Antibody replacements against a glutathione S-transferase-like protein

A helical proline, flanked by a cysteine and a tyrosine, marks this site on a glutathione S-transferase-like protein. The binder is an antibody Fv. All structures and shifts in binding described here come from computation, not experiment.

Target: MIRLYQYDTCPYCRRVIQTTESLGLIPGKDIEYVEASYGTPGRAEVVRLGGLSQVPFLVDGDVQMYESADIIAYLRSKYS

Starting design: VH: EVTLKESGPALVKPTQTLTLTCTFSGFSLSLSDVVVGWIRQPPGKALEWLANIDFDDDKYYNPSLKNRLTISKDTSKNQVVLTMTNMDPVDTATYYCARIHDSSFFVWGQGTMVTVSS VL: DIQMTQSPSSLSASVGDRVTITCLASEDISYALAWYQQKPGKAPKLLIYAANFLQSGVPSRFSGSGSGTDYTLTISSLQPEDFATYYCQQDDYNSATFGGGTKVEIK

Modelled complex:
């Protein structure tokens, strides 16, 4: 299951979320959306895993990445 | 190498409307791929945030100036446009546009100085 | 509205000095704080985001710390190019509030 660290008012996060929806990924089945606004446990996990306090952040098994454009390209390549 | 450039009048008379544009240049950037804000700085004074516009054309304004500000995108010209109505000498400032990444203003234009006087 | 109180408003220092600048928020901002450097006649430059993360290309002598309402920018060994004005900013897409600035001058 893919994990996407995000928060709902983040414009870059919304672009990734819209992409996951257009690709037909089902929350709880294909993807988990993890709350990661400043000061949340999700944000702390982003820093622990990736080393930077930035969202959106994607984890898919051994794959992890920042940057909404890179995340979108990854998802489109995987699910198209 | 991605740059922003502010343009607009250097001199505006009191009560006039100021129109500023922020033009993007650089690699294959599209206005739909950026989040942009406007900030001003009166001479010798602190920075003051004015407005933001995001991918979905959601707009956010400084509450003290909300009735005077309009931000928009002109995608045909790859520009973000800010208008500010009823200009006053206290609005004399350098006006900056800046790109926002994960909530910080990480790339700034060089700024354009706007003087408001009769 | 969140208010950001920055102190001191100015300071004098010598090359090699350790410099600290503080920023106090009127309410808990949960690390949503950035630091900017501005030289005369130039646009601000982002130094620190998320309270303590260095922006790419910023020298490691700059560091940020703090939590809740109290935040600090530290320059561990001041260099000639560090004489500038520094601003903190409450860092939010919906709103942004800057501190009043701290001018760092040559002693």
């Amino acid at each position: 299951m893919i994990r996407l660290y995000q928060y709902d008012t983040c414009p870059y996060c919304r672009r990734v979320i819209q992409t996951t929806e257009s690709l037909g990924l089902i929350p709880g089945k294909d993807i988990e959306y993890v709350e990661a606004s400043y000061g949340t446990p999700g944000r702390a996990e982003v820093v622990r895993l990736g080393g930077l306090s930035q969202v959106p952040f994607l984890v898919d098994g051994d794959v992890q990445m920042y940057e909404s454009a890179d995340i979108i390209a990854y998802l489109r390549s995987k699910y198209s | 190498e991605v740059t922003l450039k502010e343009s607009g009048p250097a001199l505006v008379k009191p009560t006039q409307t100021l129109t500023l544009t922020c033009t993007f240049s650089g690699f294959s950037l599209s206005l739909s791929d950026v989040v942009v804000g406007w900030i001003r700085q009166p001479p010798g004074k602190a920075l003051e945030w004015l407005a933001n516009i995001d991918f979905d054309d959601d707009k956010y304004y400084n509450p003290s100036l909300k009735n005077r500000l309009t931000i928009s995108k002109d995608t045909s010209k790859n520009q973000v446009v800010l208008t500010m109505t009823n200009m006053d000498p206290v609005d004399t400032a350098t006006y900056y546009c800046a790109r926002i990444h994960d909530s910080s203003f990480f790339v700034w234009g060089q700024g354009t100085m706007v003087t408001v006087s009769s | 509205d969140i208010q950001m109180t920055q102190s001191p408003s100015s300071l004098s220092a010598s090359v090699g000095d350790r410099v600290t600048i503080t920023c106090l928020a009127s309410e808990d901002i949960s690390y949503a704080l950035a630091w900017y450097q501005q030289k005369p006649g130039k646009a601000p430059k982002l130094l620190i985001y998320a309270a303590n993360f260095l922006q790419s290309g910023v020298p490691s002598r700059f560091s940020g710390s703090g939590s809740g309402t109290d935040y600090t920018l530290t320059i561990s060994s001041l260099q000639p190019e560090d004489f500038a004005t520094y601003y903190c900013q409450q860092d939010d897409y919906n709103s942004a509030t800057f501190g009043g600035g701290t001018k760092v001058e040559i002693k």

Numbering is sequential along each chain. H: and L: mark the binder's heavy and light chains, while target residues, such as that proline, Pro11, have no prefix. Each trial is made from and compared with the reference, the best design so far.

What does L:p.Tyr93Phe do in CDR-L3?

Prediction: It ranks worse and is dropped. L:Tyr93 rests against Tyr7, Cys10 and Pro11, whereas the variant cannot be placed reliably. Only the hydroxyl is removed, so it may matter, although no hydrogen bond is seen to explain why.

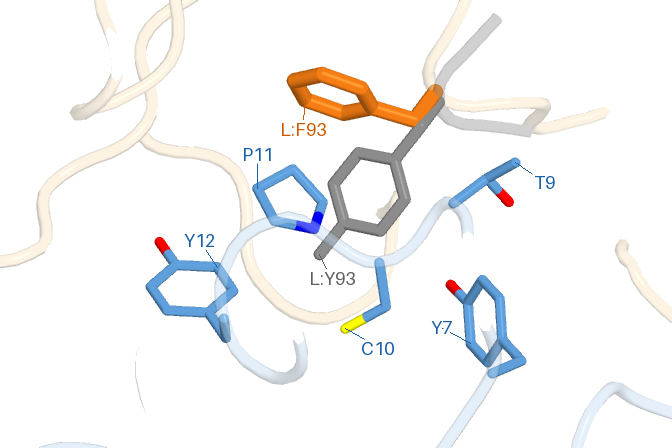
L:p.Tyr93Phe beside Tyr7, Cys10 and Pro11, with the old side chain gray, the new one orange and target residues blue. Here and below, any dashes link polar atoms that lie close in one sampled model; the text goes by what most predictions agree on, which may be fewer bonds.

How does H:p.Asp56Trp + H:p.Asp102Glu fare?

Prediction: The pair ranks far better and becomes the reference. In CDR-H2, H:Trp56 trades a salt bridge with Arg14 for packing against Pro11, Arg14, Arg15 and Gln18, plus a hydrogen bond to the Pro11 backbone. In CDR-H3, H:Glu102 keeps the Arg43 salt bridge and Gln54 contact, adding backbone-mediated hydrogen bonds with Tyr38 and Val55. Some contacts elsewhere disappear, including H:Asp54's bridge to Arg14. This trial cannot divide the credit.

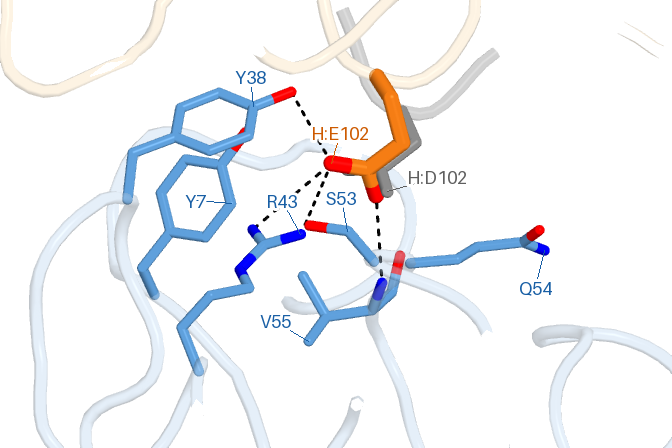
H:p.Asp102Glu among Tyr38, Arg43, Gln54 and Val55.

What follows from H:p.Asp33Pro in CDR-H1?

Prediction: It ranks far worse, so the reference stands. H:Asp33 pairs with Arg15 and hydrogen-bonds through its backbone to Tyr12. Proline removes the charge and constrains the backbone, which may explain why no dependable pose emerges.

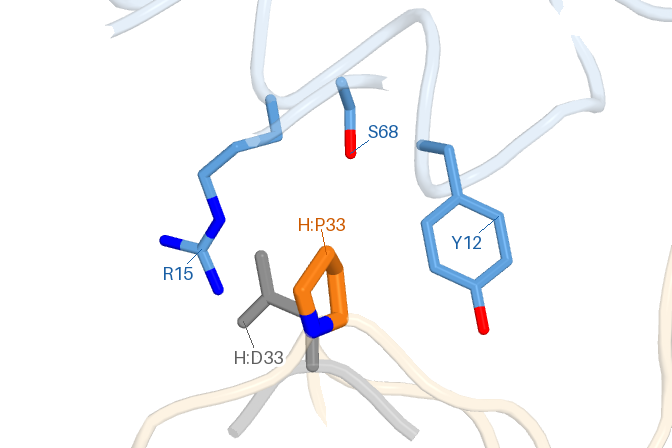
H:p.Asp33Pro overlaid on the earlier pose, near Tyr12 and Arg15.

Where does L:p.Tyr31Gly in CDR-L1 rank?

Prediction: It ranks better and is carried forward. The tyrosine lies against Gly39, while glycine only grazes Ser53. These contacts do not explain the gain, though shedding the ring may let the loop settle more comfortably.

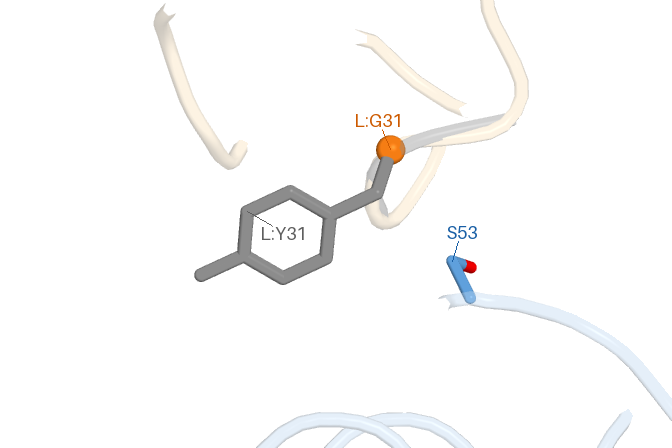
L:p.Tyr31Gly near Ser53, with the old binder overlaid on the new pose.

What happens with H:p.Trp56Asp?

Prediction: This reversion is predicted to destabilize the complex greatly, and tryptophan stays. Aspartate forms salt bridges with Arg14 and Arg15, and H:Asp54 regains its own with Arg14. The indole's broad packing and its hydrogen bond to Pro11 therefore appear to be worth more here than extra charge pairing.

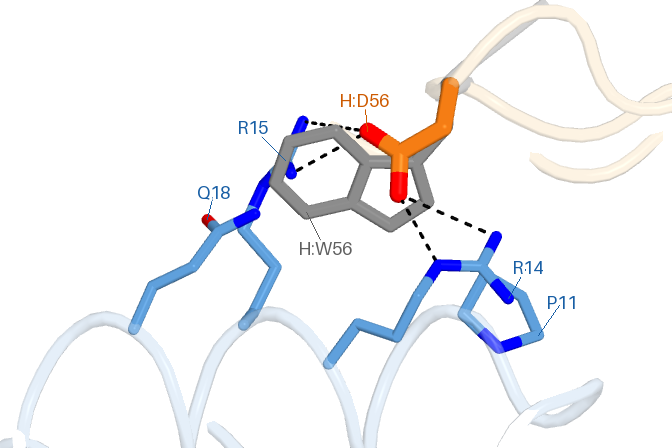
H:p.Trp56Asp beside Pro11, Arg14, Arg15 and Gln18.

How does H:p.Asp33Trp + H:p.Asp58Tyr compare?

Prediction: It ranks far worse and is discarded. The aromatic rings replace the carboxylates that pair H:Asp33 with Arg15 and CDR-H2's H:Asp58 with Arg14, and the pose becomes uncertain. Lost charge or added bulk at either position could be responsible.

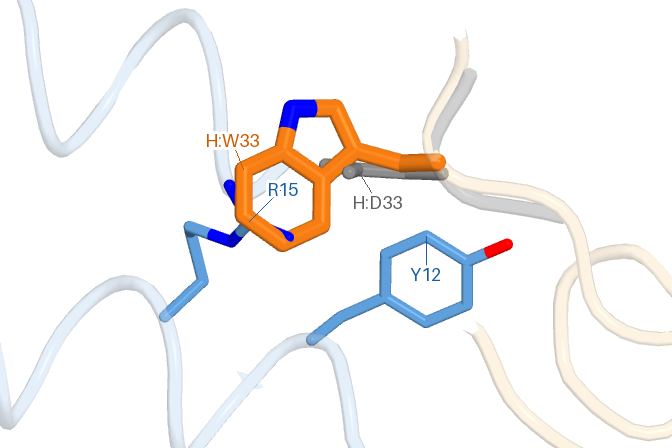
H:p.Asp33Trp overlaid on the earlier pose, near Tyr12 and Arg15.

What is the effect of H:p.Asp58Asn + L:p.Ser30Thr?

Prediction: The variant ranks worse, and neither replacement is kept. Neutral H:Asn58 loses the Arg14 salt bridge. In CDR-L1, L:Ser30 touches Tyr38 and Arg43 and hydrogen-bonds with Gly39 and Ser53, but threonine retains only Tyr38. Either loss could contribute.

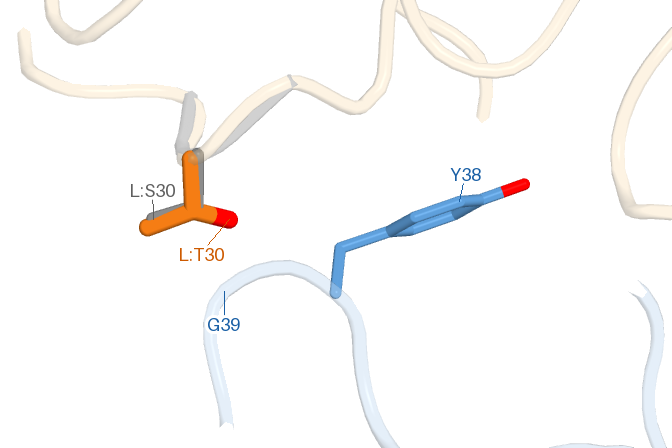
L:p.Ser30Thr near Tyr38 and Gly39, with the old binder overlaid on the new pose.

How does the complex respond to L:p.Tyr93Ile?

Prediction: A large destabilization is predicted, so tyrosine remains. Its ring spans Cys10, Pro11 and Tyr12 in the reference, whereas isoleucine reaches only Pro11. H:Asp33 also loses its hydrogen bond to Tyr12. A shorter, branched side chain seems unable to cover this surface.

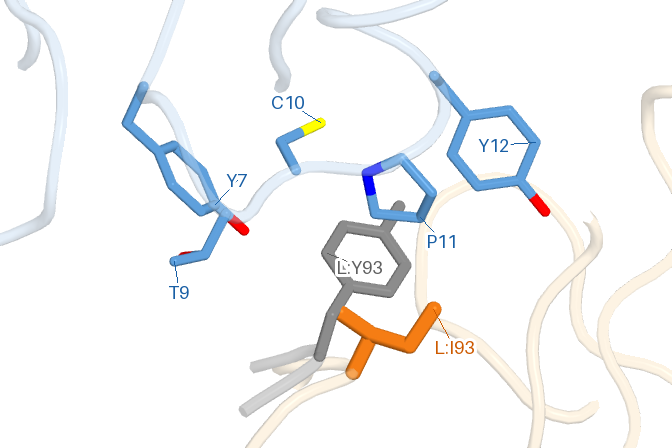
L:p.Tyr93Ile beside Cys10, Pro11 and Tyr12.

What comes of H:p.Phe55Glu in CDR-H2?

Prediction: It ranks far worse and is set aside. H:Phe55 nestles against Pro11, Tyr12 and Arg15, while the glutamate variant finds no convincing placement. Despite the nearby arginine, this spot apparently favors nonpolar packing over negative charge.

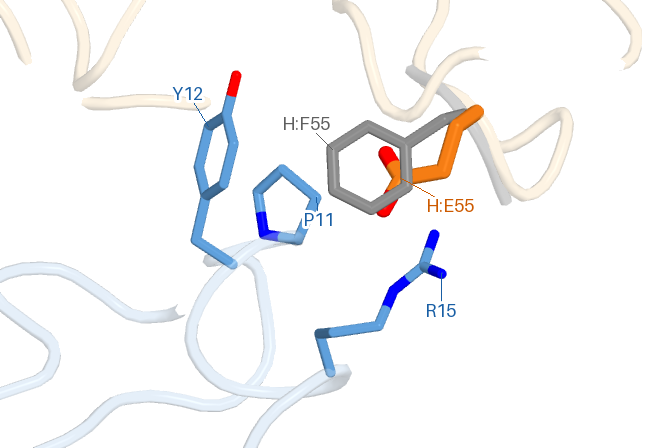
H:p.Phe55Glu overlaid on the earlier pose, near Pro11, Tyr12 and Arg15.

What does L:p.Ala32Arg do in CDR-L1?

Prediction: The ranking is essentially unchanged, and alanine stays. Both side chains contact Tyr38. Gains elsewhere, including a hydrogen bond from H:Glu102 to Tyr7, may offset L:Tyr93's lost contacts with Cys10 and Pro11.

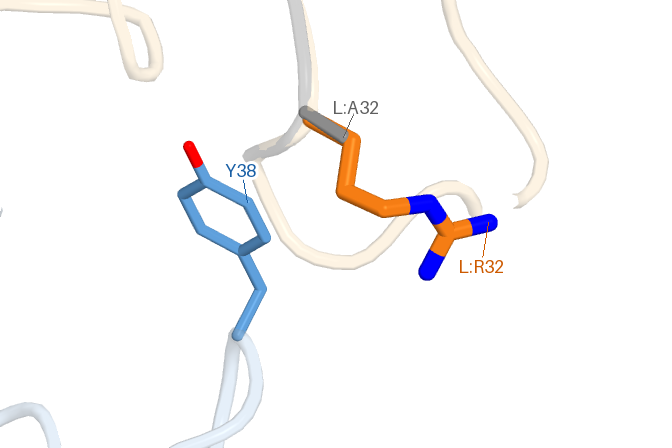
L:p.Ala32Arg near Tyr38, with the old binder overlaid on the new pose.

Where does H:p.Trp56Tyr + H:p.Glu102Arg rank?

Prediction: It ranks far worse than the reference, which is retained. Tyrosine offers a smaller ring where H:Trp56 covers the Pro11 helix. Arginine reverses the charge of H:Glu102, which now touches Gln54 and lies near the similarly charged Glu67. That reversal might look attractive, but the variant has no reliable pose and the two effects cannot be separated.

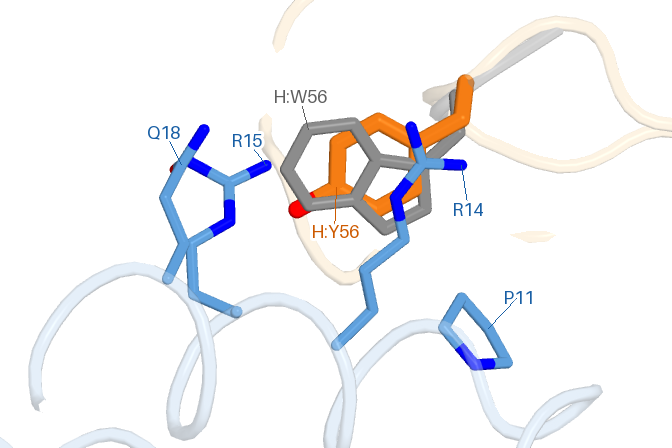
H:p.Trp56Tyr overlaid on the earlier pose, near Pro11, Arg14, Arg15 and Gln18.

How does H:p.Phe55Val fare?

Prediction: It is predicted to destabilize the complex and is not adopted. Valine still meets Pro11, Tyr12 and Arg15, and L:Tyr49 gains a hydrogen bond to Gln54. It probably fills the space less fully than phenylalanine, while its nonpolar character may explain why it costs less than glutamate.

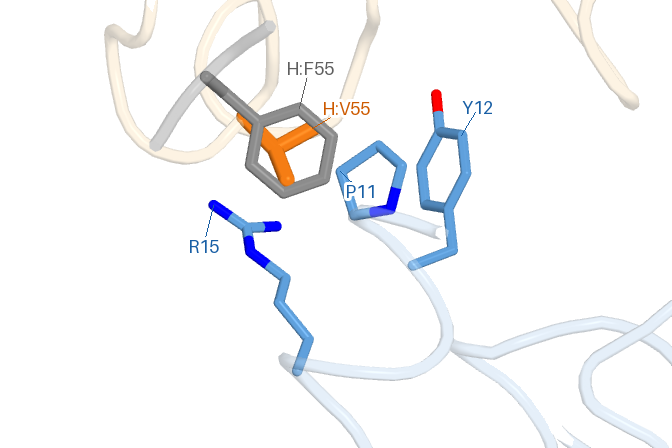
H:p.Phe55Val beside Pro11, Tyr12 and Arg15.

What follows from L:p.Ser30Lys?

Prediction: It ranks about level, so serine stays. Lysine keeps only the Tyr38 contact, as threonine does, and H:Val35 gains contact with Pro11. Serine's hydrogen bonds thus seem dispensable, which suggests, without proving it, that H:p.Asp58Asn causes the setback in the earlier pair.

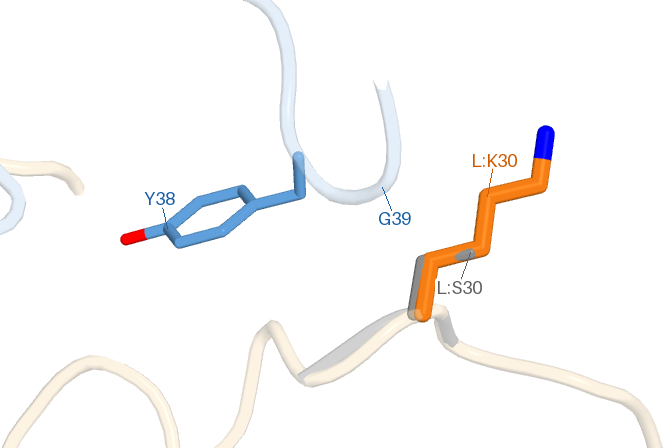
L:p.Ser30Lys near Tyr38 and Gly39, with the old binder overlaid on the new pose.

What happens with H:p.Tyr60Gln + L:p.Tyr93Leu?

Prediction: The pair ranks far worse and is dropped. In the reference, H:Tyr60 of CDR-H2 merely brushes Thr9, while L:Tyr93 covers Cys10, Pro11 and Tyr12. Neither new residue holds a lasting contact, and the binder sits differently. The result fits the other replacements of L:Tyr93, although H:Gln60 may contribute.

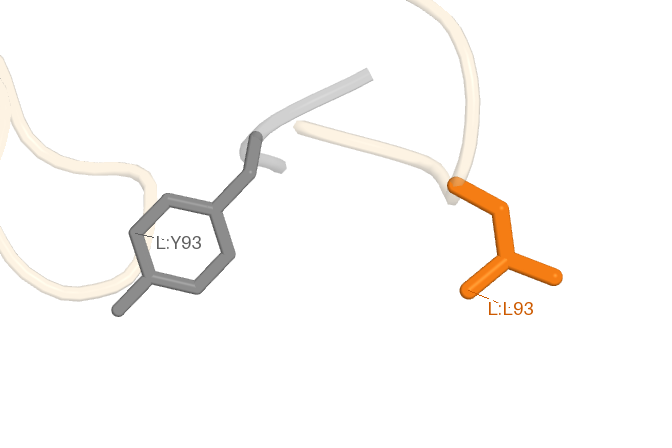
L:p.Tyr93Leu, with the old binder overlaid on the new pose and no target residue near enough to draw.

What is the effect of H:p.His101Thr in CDR-H3?

Prediction: It is predicted to stabilize the complex greatly and becomes the reference. Both side chains only skim Tyr12, so the benefit is probably indirect. H:Glu102 gains packing against Pro56 and a hydrogen bond to the Ser68 backbone, and H:Val35 gains contact with Pro11, although H:Asp33 loses its hydrogen bond to Tyr12. Threonine may help the loop position its neighbor.

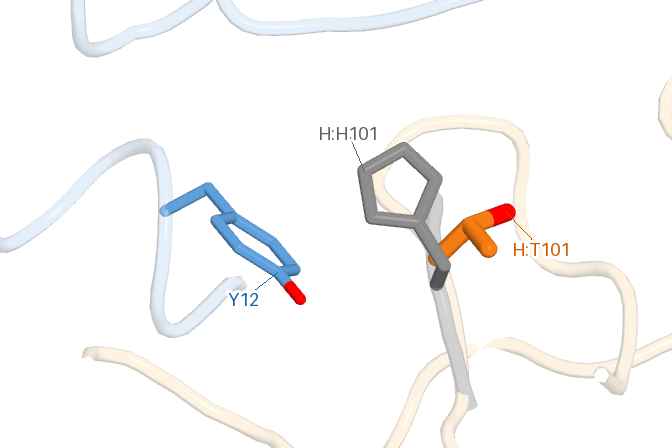
H:p.His101Thr beside Tyr12.

The best design overall carries H:p.Asp56Trp + H:p.His101Thr + H:p.Asp102Glu + L:p.Tyr31Gly. It ranks far better than the start, and its interface is modelled with confidence.

Final design: VH: EVTLKESGPALVKPTQTLTLTCTFSGFSLSLSDVVVGWIRQPPGKALEWLANIDFWDDKYYNPSLKNRLTISKDTSKNQVVLTMTNMDPVDTATYYCARITESSFFVWGQGTMVTVSS VL: DIQMTQSPSSLSASVGDRVTITCLASEDISGALAWYQQKPGKAPKLLIYAANFLQSGVPSRFSGSGSGTDYTLTISSLQPEDFATYYCQQDDYNSATFGGGTKVEIK

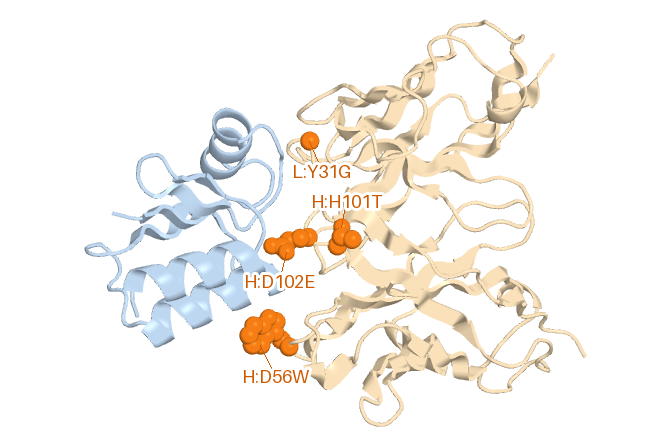
The final complex, with the target pale blue, the binder pale orange and side chains that differ from the start as orange spheres.

The predictions favor aromatic cover around Pro11: tryptophan at H:56 along Arg14, Arg15 and Gln18, phenylalanine at H:55 against Tyr12, and tyrosine at L:93 beside Cys10. They also favor aspartate at H:33 facing Arg15 and, less certainly, at H:58 facing Arg14. Smaller residues suit two positions with little direct contact, threonine at H:101 and glycine at L:31. Glutamate at H:102 reaches Pro56 and Ser68, though its own contribution is never isolated.

Near Tyr38, L:30 and L:32 each tolerate a long basic side chain without predicted gain. The replacements to avoid are those that shrink the aromatic residues around Pro11, exchange them for acids in pursuit of the arginines, or remove the aspartates at H:33 and H:58.